Biochemist: A tryptophan sits exposed on a loop of this target, an ASCH domain-containing protein from Bacteroidales, and a three-helix minibinder is modelled against the surface around it. I want to know what that surface asks of a binder. Here are both chains.

Target sequence: MKPTKENTLYLTIKQVYFDAIVAGLKKEEYREIKNTTYKKYLEVDEEGWPLYHSGLIDAENPLLGDLCIWNNGVYPYVANQKWEYLSLAVGYAKARDTAIVEIEDITFEPLTDKEGHFARFSVSDDDEAKLDANGEYCFWLAVFHLGKVVEVHRK

Starting binder, the first working design: GLSPGMSDEEIRNKLKEMVREAFKAKDAQAFHDIREEIKSTFSKSKALFLIGLLFVLMIEVARELKQ

Predicted structure:
Amino acid sequence: MKPTKENTLYLTIKQVYFDAIVAGLKKEEYREIKNTTYKKYLEVDEEGWPLYHSGLIDAENPLLGDLCIWNNGVYPYVANQKWEYLSLAVGYAKARDTAIVEIEDITFEPLTDKEGHFARFSVSDDDEAKLDANGEYCFWLAVFHLGKVVEVHRK
Amino acid sequence: GLSPGMSDEEIRNKLKEMVREAFKAKDAQAFHDIREEIKSTFSKSKALFLIGLLFVLMIEVARELKQ
């Protein structure tokens, strides 16, 4: 397998996280799933709705059993299957640090506050996940689990 | 049921109630039906948000029921 335009997801990243990934110190990269970005991270149907794991409905007590699995790292979304690599760039300048890194897995986590509580949607609680500056909502993070760093180009 | 005129707080509370009821009934179809009601009631932009919220509420309720 090699990086191609079709199997490589291009992301911009801050220098501190770029350096940690290249050094092998940071093994996970996080991205908010928003109304304008969800198709980057999620498989969708023909109408553009996210696909969900069918196994969540097959268990003997699918609501409780499946949600216990979710608490142990199983999630409702199906990851976009085409991505094998991340192409990371620090900023937008023509001459910039870049790297290509293998994706070992894509998982999902609920957004949490500083104390580890799930984001809430409430008029009386400003710490919940809210519309961002573009009028978008975010309750979930995509988590890229990183493998080998296959290319590094420092400016 | 859900309606497009509800405030965000009303929607959250109603969804959580629907999730609790689905767990009590052990209704395997319930979460599919809730997702379809969300899709048919709200704009696609709002529905994407609310389905994400639904999954968080399912986790919350499941944790409450374990305790």

Structural biologist: The tryptophan is target W49. Binder K39, K44, A47 and L48 all touch it, while further along helix 3, F55, V56 and I59 meet the target's W140. Nothing here has been measured in a lab: the structures are modelled, and each effect is called from how a structure prediction model rates the interface.

Biochemist: Start near W49. How does the variant with K39F on helix 2 and L48S on helix 3 compare with the working design in affinity for the target?

Structural biologist: It is predicted to fall far short. In the working design, K39 lies against target W49, and L48 nestles among N35, Y38, W49 and P50. The model finds no dependable placement for the variant, so its new contacts can't be read. Small, polar serine probably fills that largely greasy pocket poorly, though K39F may share the blame.

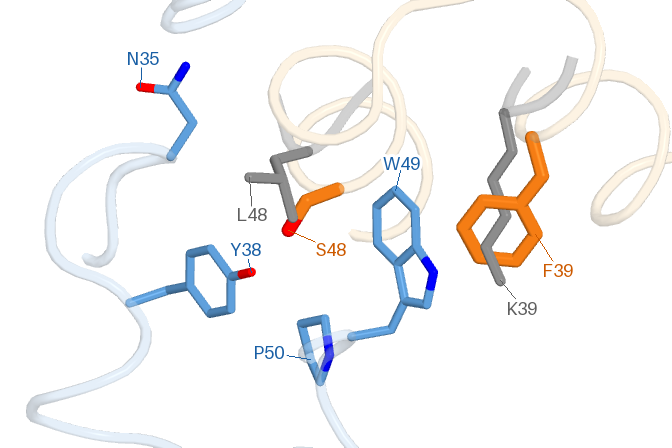
Binder mutations L48S and K39F near target N35, Y38, W49 and P50, with the old side chains gray, the new ones orange and the target's residues blue. The close-ups each come from a single predicted structure, whose polar contacts are dashed; the description keeps to bonds found in a majority of the models.

Biochemist: Thinking about K39Y, with M58F and R63T on helix 3. Worth it?

Structural biologist: Probably not; a large drop in binding is predicted. M58 starts against target W70, and R63 only grazes N71 and F118. Again no reliable pose emerges, so the contacts can't say which of the three mutations does the harm.

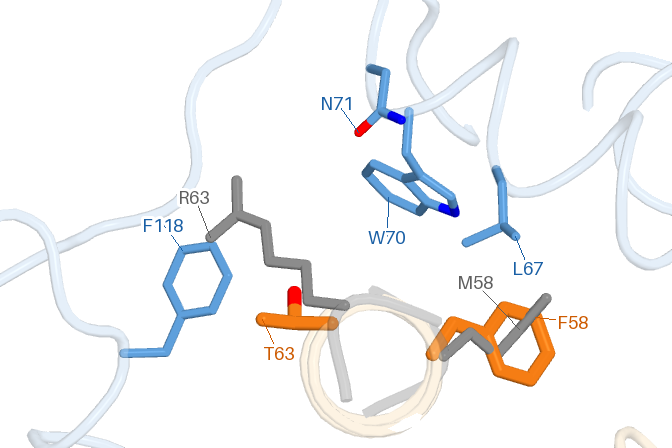
Binder mutations M58F and R63T near target L67, W70, N71 and F118.

Biochemist: Does pairing R35F on helix 2 with L48K impair binding?

Structural biologist: Yes, binding is predicted to be plainly impaired. F35 keeps R35's contact with target Y52 and adds I57, which binder H32 also reaches. K48 holds on to Y38, W49 and P50 but loses N35. A charged lysine is probably a poor substitute for leucine there, but the pair doesn't separate that from R35F.

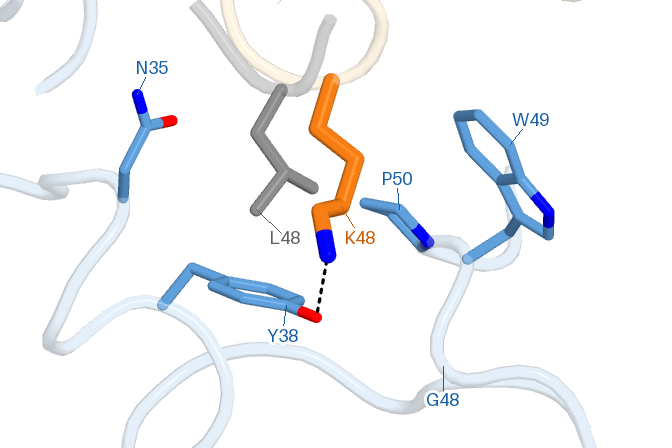
Binder mutation L48K near target N35, Y38, G48, W49 and P50.

Biochemist: What verdict would you give L48S again, this time with K66L near the end of helix 3?

Structural biologist: Strongly unfavourable; predicted binding drops a long way. K66 has no steady contact with the target to lose, whereas L48 has its whole pocket. The pose is unreliable once more. L48S is common to two severe losses, which makes it the likelier culprit without proving it.

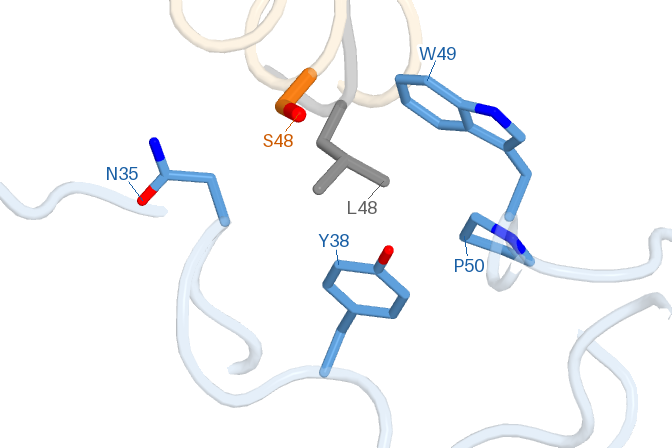
Binder mutation L48S near target N35, Y38, W49 and P50.

Biochemist: Say what D8S on helix 1 and S45R on helix 3 do to the interaction.

Structural biologist: Nothing notable; the interaction is expected to hold. S45 bonds to target N35 through both its backbone and its side chain. R45 keeps the backbone hydrogen bond and lies against N35 instead of bonding through its side chain. S8 gains V123, and as the binder resettles, L53 gains F121 while F23 loses L63. These gains and losses may simply offset each other.

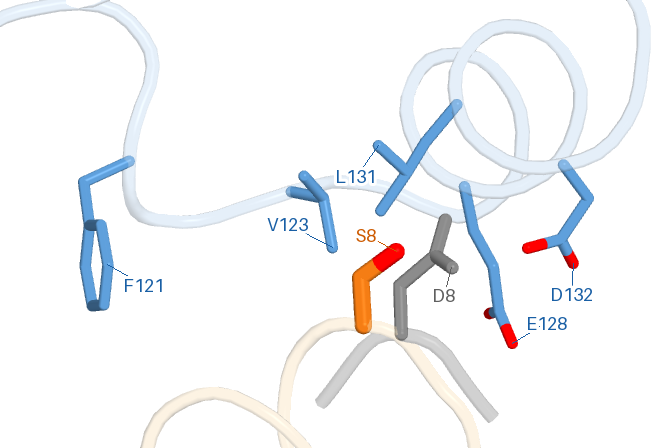
Binder mutation D8S near target F121, V123, E128, L131 and D132.

Biochemist: Predict the consequence of K46E, E60M and R63Q, all on helix 3.

Structural biologist: Probably no real change in engagement. K46 grazes target Y137, and E46 grazes L131 instead. M60 keeps E60's contact with F118 and adds F121, while Q63 gives up R63's faint touches. The binder moves slightly, bringing F49 to K130 and taking R12 away from the similarly charged R120. Nothing in the contacts explains why these apparent gains don't register.

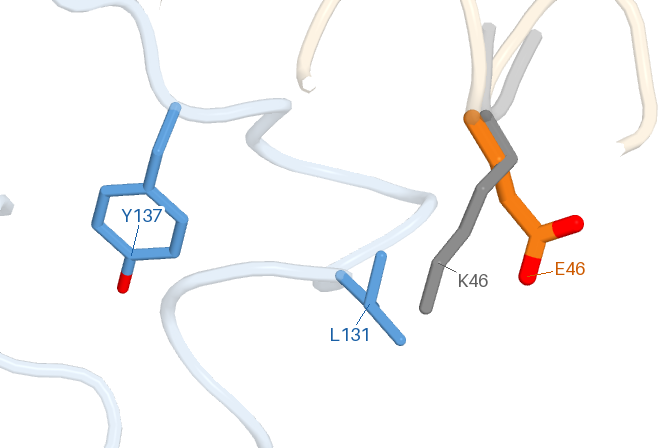
Binder mutation K46E near target L131 and Y137.

Biochemist: How does K44A with L65Q, both on helix 3, compare with the working design in affinity?

Structural biologist: The predictions put them about level. K44's side chain hydrogen-bonds to the backbone of target E47 and lies along W49; A44 loses the bond and keeps only a light touch on W49. S45 also trades its backbone bond to N35 for simple contact. Residue 65 has no steady contact either way. The K44 bond looks dispensable here, perhaps because it sits in the open.

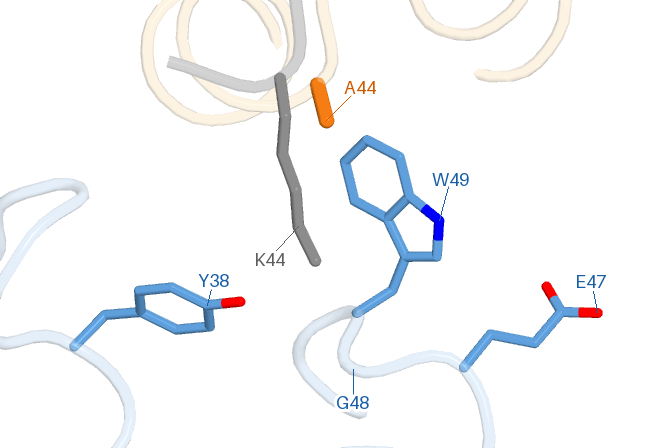
Binder mutation K44A near target Y38, E47, G48 and W49.

Biochemist: Thinking about G52Q in the middle of helix 3, plus K66R. Worth it?

Structural biologist: Probably, yes; a plain gain in binding is predicted. G52 offers only a backbone hydrogen bond to target W140. Q52 keeps that, and its side chain bonds to the backbone of I33, F139 and W140 while resting against F139 and W140. An amide suits exposed backbone groups, a likely reason for the gain. R66 touches nothing steadily. Both mutations join the working design.

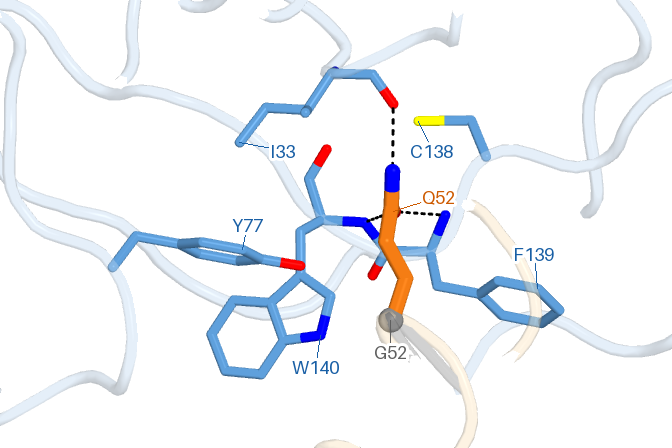
Binder mutation G52Q near target I33, Y77, C138, F139 and W140.

Biochemist: Does adding G5E and A28K, both in loops, and F55L on helix 3 impair binding?

Structural biologist: No, it is predicted to improve binding plainly. K28 forms a salt bridge with the target's E60, where A28 had no steady contact. L55 keeps P76, Y77 and W140 but lets go of Y52, which F31 picks up along with L56; I51 gains W49. E5 touches nothing steadily. The new charge pairing may help, but three mutations arrive together. All three are carried forward.

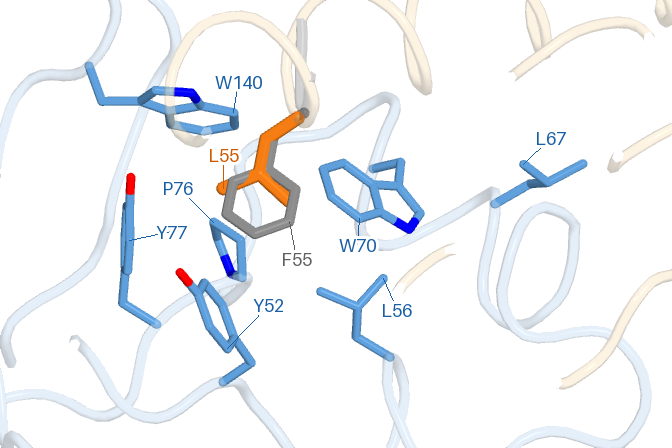
Binder mutation F55L near target Y52, L56, L67, W70, P76, Y77 and W140.

Biochemist: What verdict would you give F23L on helix 1 with S45G?

Structural biologist: Neutral; predicted binding is flat. L23 loses F23's contact with target L64. G45 has no side chain to bond with N35, yet its backbone still does. That surviving bond may be the part that matters at 45.

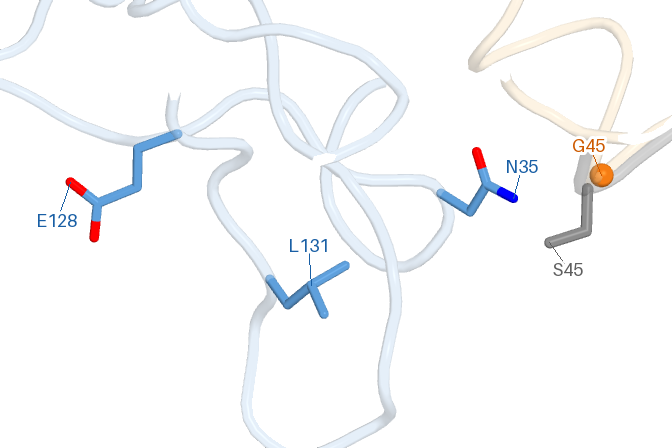
Binder mutation S45G near target N35, E128 and L131.

Biochemist: Say what S45K, K46T and A47L, three neighbours on helix 3, do to the interaction.

Structural biologist: They are expected to loosen it severely. S45 holds N35, A47 sits against W49, and K46 has no steady partner. No trustworthy pose comes back. Leucine may be too bulky where small alanine meets the tryptophan, but the trio hides which mutation matters.

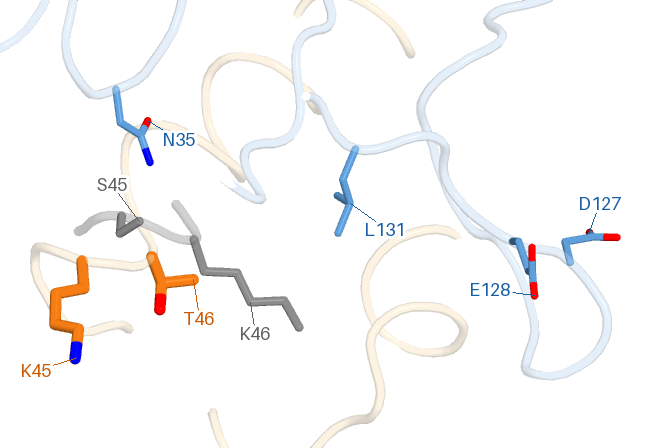
Binder mutations S45K and K46T near target N35, D127, E128 and L131.

Biochemist: Predict the consequence of Q52L with V56L, one turn apart on helix 3.

Structural biologist: Probably much weaker engagement. Q52 has its hydrogen bonds to the backbone of I33, F139 and W140, and V56 rests on F118 and W140. Leucine at 52 cannot make those side-chain bonds, a plausible cause, but the pose is unreliable and V56L may contribute.

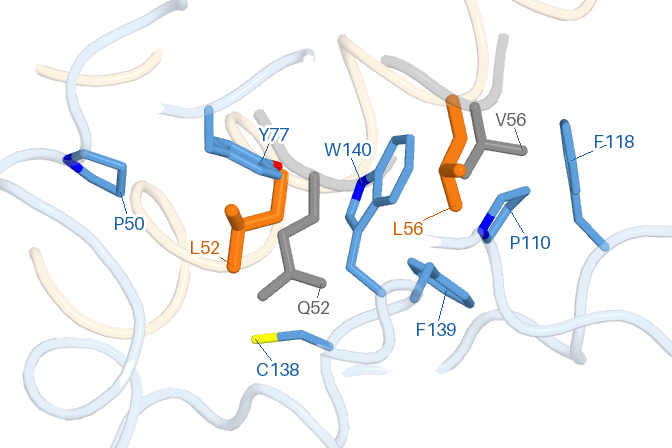
Binder mutations Q52L and V56L near target P50, Y77, P110, F118, C138, F139 and W140.

Biochemist: How does R12V on helix 1 with A47M compare with the working design in affinity?

Structural biologist: It is predicted to fall far short. R12 has no steady contact at this stage, while A47 lies against target W49. The variant's pose can't be trusted. Another large side chain at 47 accompanies a heavy loss, so crowding is a reasonable suspicion, though R12V isn't cleared.

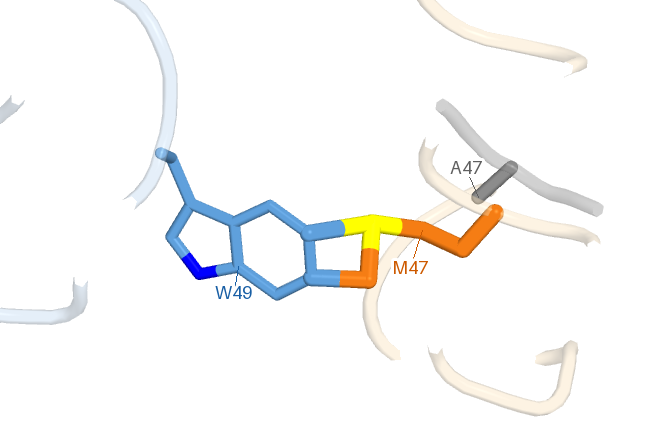
Binder mutation A47M near target W49.

Biochemist: Thinking about F23M, K46R and L55N. Worth it?

Structural biologist: Probably not; binding is predicted to fall sharply. R46 gains a salt bridge with target D125, and N55 a hydrogen bond to Y77. But N55 replaces a greasy side chain beside P76 and W140, and F31 loses Y52 and L56. M23 has only faint touches on P62 and D66. Polar asparagine probably suits that spot badly, though the mutations aren't separated.

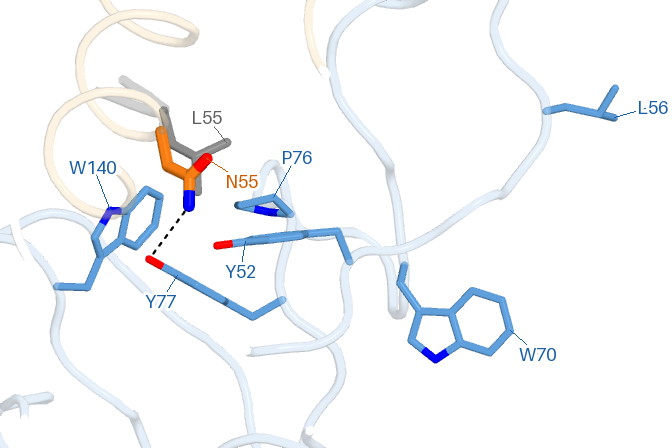
Binder mutation L55N near target Y52, L56, W70, P76, Y77 and W140.

Biochemist: Does S45E with Q52D impair binding?

Structural biologist: Yes, severely, by prediction. D52 still lies on F139 and W140 and gains a hydrogen bond to Y77, but Q52's side-chain bonds to the backbone of I33, F139 and W140 are gone. E45 keeps only the backbone bond to N35. Aspartate is shorter than glutamine and charged, which may be why it can't stand in, though S45E changes too.

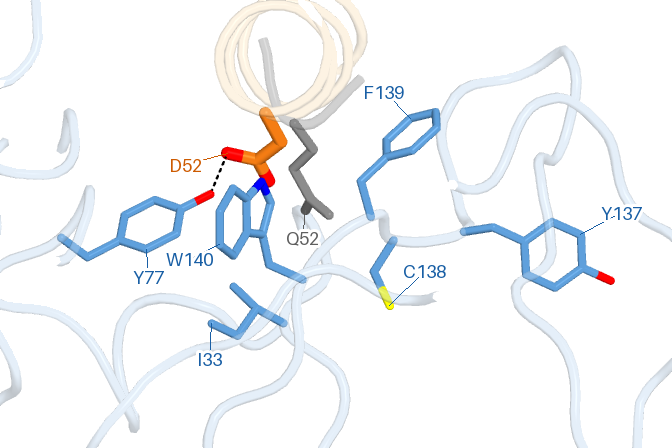
Binder mutation Q52D near target I33, Y77, Y137, C138, F139 and W140.

Biochemist: What verdict would you give R35F again, now with K26Q in the loop before helix 2?

Structural biologist: Unfavourable; predicted binding goes down plainly. F35 again touches Y52 and I57, Q26 gains P62, and M58 gains L56. Against that, F31 loses Y52 and L56, and F49 loses F139. R35F is in both pairs that show a plain loss, so swapping out the arginine is suspect, even though the new ring finds contacts.

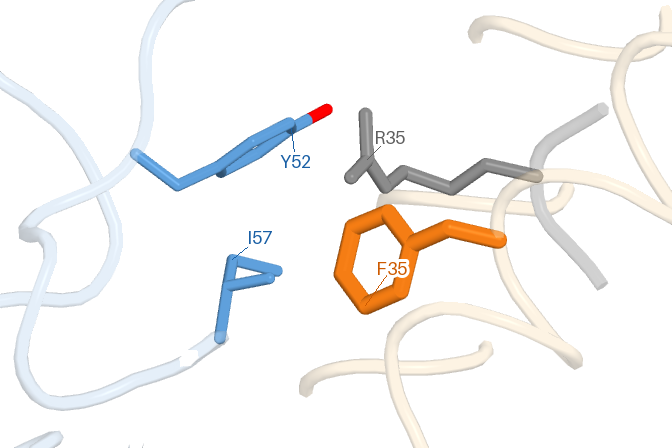
Binder mutation R35F near target Y52 and I57.

Biochemist: Say what F23D on helix 1 and F49Y on helix 3 do to the interaction.

Structural biologist: They are predicted to tighten it plainly. D23 swaps a greasy contact with L64 for a hydrogen bond to N61. Y49 stays on Y137, gives up F139, reaches N35 and E136, and hydrogen-bonds to E136. D8 also gains a bond to Y137. Polar groups probably suit these polar neighbours better than bare phenyl rings do. Both mutations enter the working design, their shares unresolved.

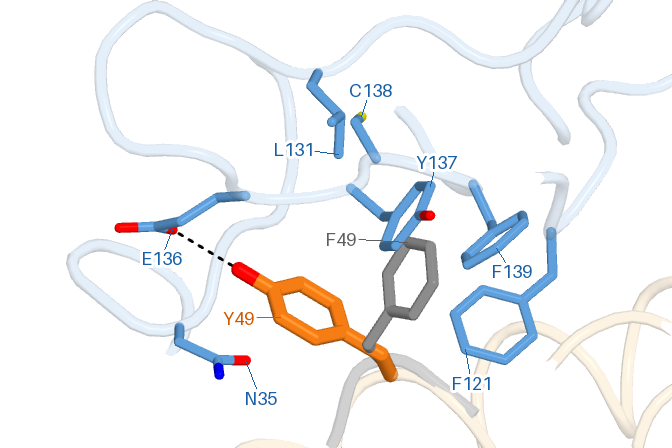
Binder mutation F49Y near target N35, F121, L131, E136, Y137, C138 and F139.

Biochemist: Predict the consequence of Y49Q with L53N, both on helix 3.

Structural biologist: Probably no real change in engagement. Q49 keeps Y137 but loses N35 and the bond to E136. N53 leaves F121 and F139 for Y137 and C138, hydrogen-bonding to C138's backbone. The binder's E60 gains a salt bridge with R120, while R63 loses F118. New polar contacts may repay the lost ones. The working design stays as it was.

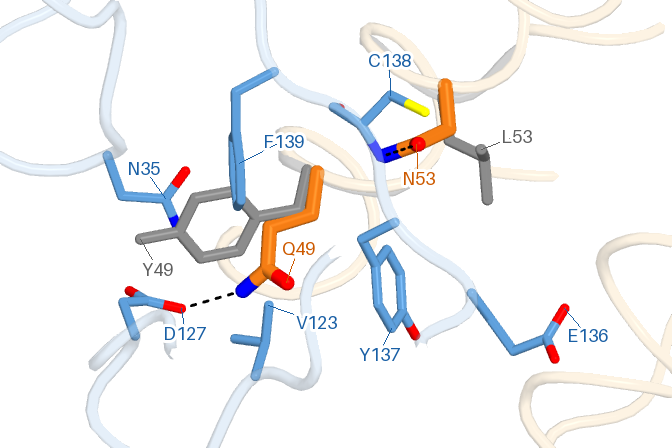
Binder mutations Y49Q and L53N near target N35, V123, D127, E136, Y137, C138 and F139.

Biochemist: So which design stands best overall?

Structural biologist: The one completed by F23D and F49Y, which also carries G52Q, K66R, G5E, A28K and F55L. It is predicted to be far better than the starting binder; whether it really binds is unknown.

Final binder: GLSPEMSDEEIRNKLKEMVREADKAKDKQAFHDIREEIKSTFSKSKALYLIQLLLVLMIEVARELRQ

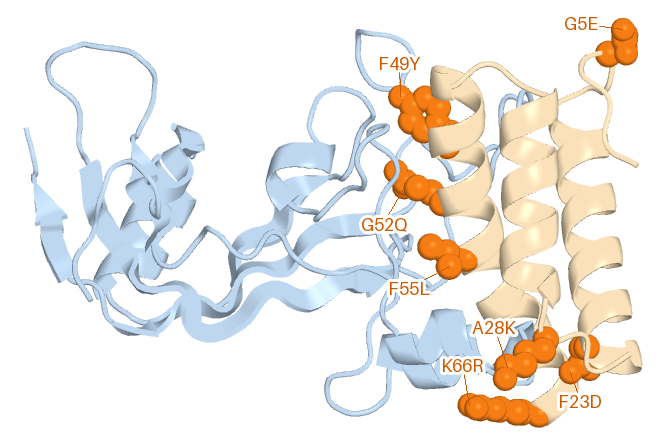
The whole final complex, with the target pale blue, the binder pale orange and the side chains that differ from the start shown as orange spheres.

Biochemist: What does this target want from a binder, then?

Structural biologist: The predictions favor a helix 3 that is greasy where it meets the target's aromatic residues and polar where it meets exposed backbone. Position 48 wants a hydrophobic side chain among N35, Y38, W49 and P50; every variant with serine or lysine there loses. Position 52 favors glutamine for the backbone of I33, F139 and W140, and leucine and aspartate both appear only in heavy losses. Position 55 favors leucine beside P76, Y77 and W140, with asparagine best avoided. V56 and I59 also line F118 and W140, though I59 is never tested and V56 only within a failing pair.

Around W49, keep 47 small and 39 a lysine: larger side chains at 47 and aromatic ones at 39 appear only in severe losses, always in company. Keep R35 against Y52 too. Position 45 looks more forgiving, since arginine and glycine keep its backbone bond to N35 and hold level, while K44's bond to E47 seems optional. Aspartate at 23 and tyrosine at 49 are favored as a pair, for N61 and E136, though glutamine at 49 holds level alongside L53N. One last caution: K28's salt bridge with the target's E60 is absent from the final model, so A28K is weak evidence for a charge there.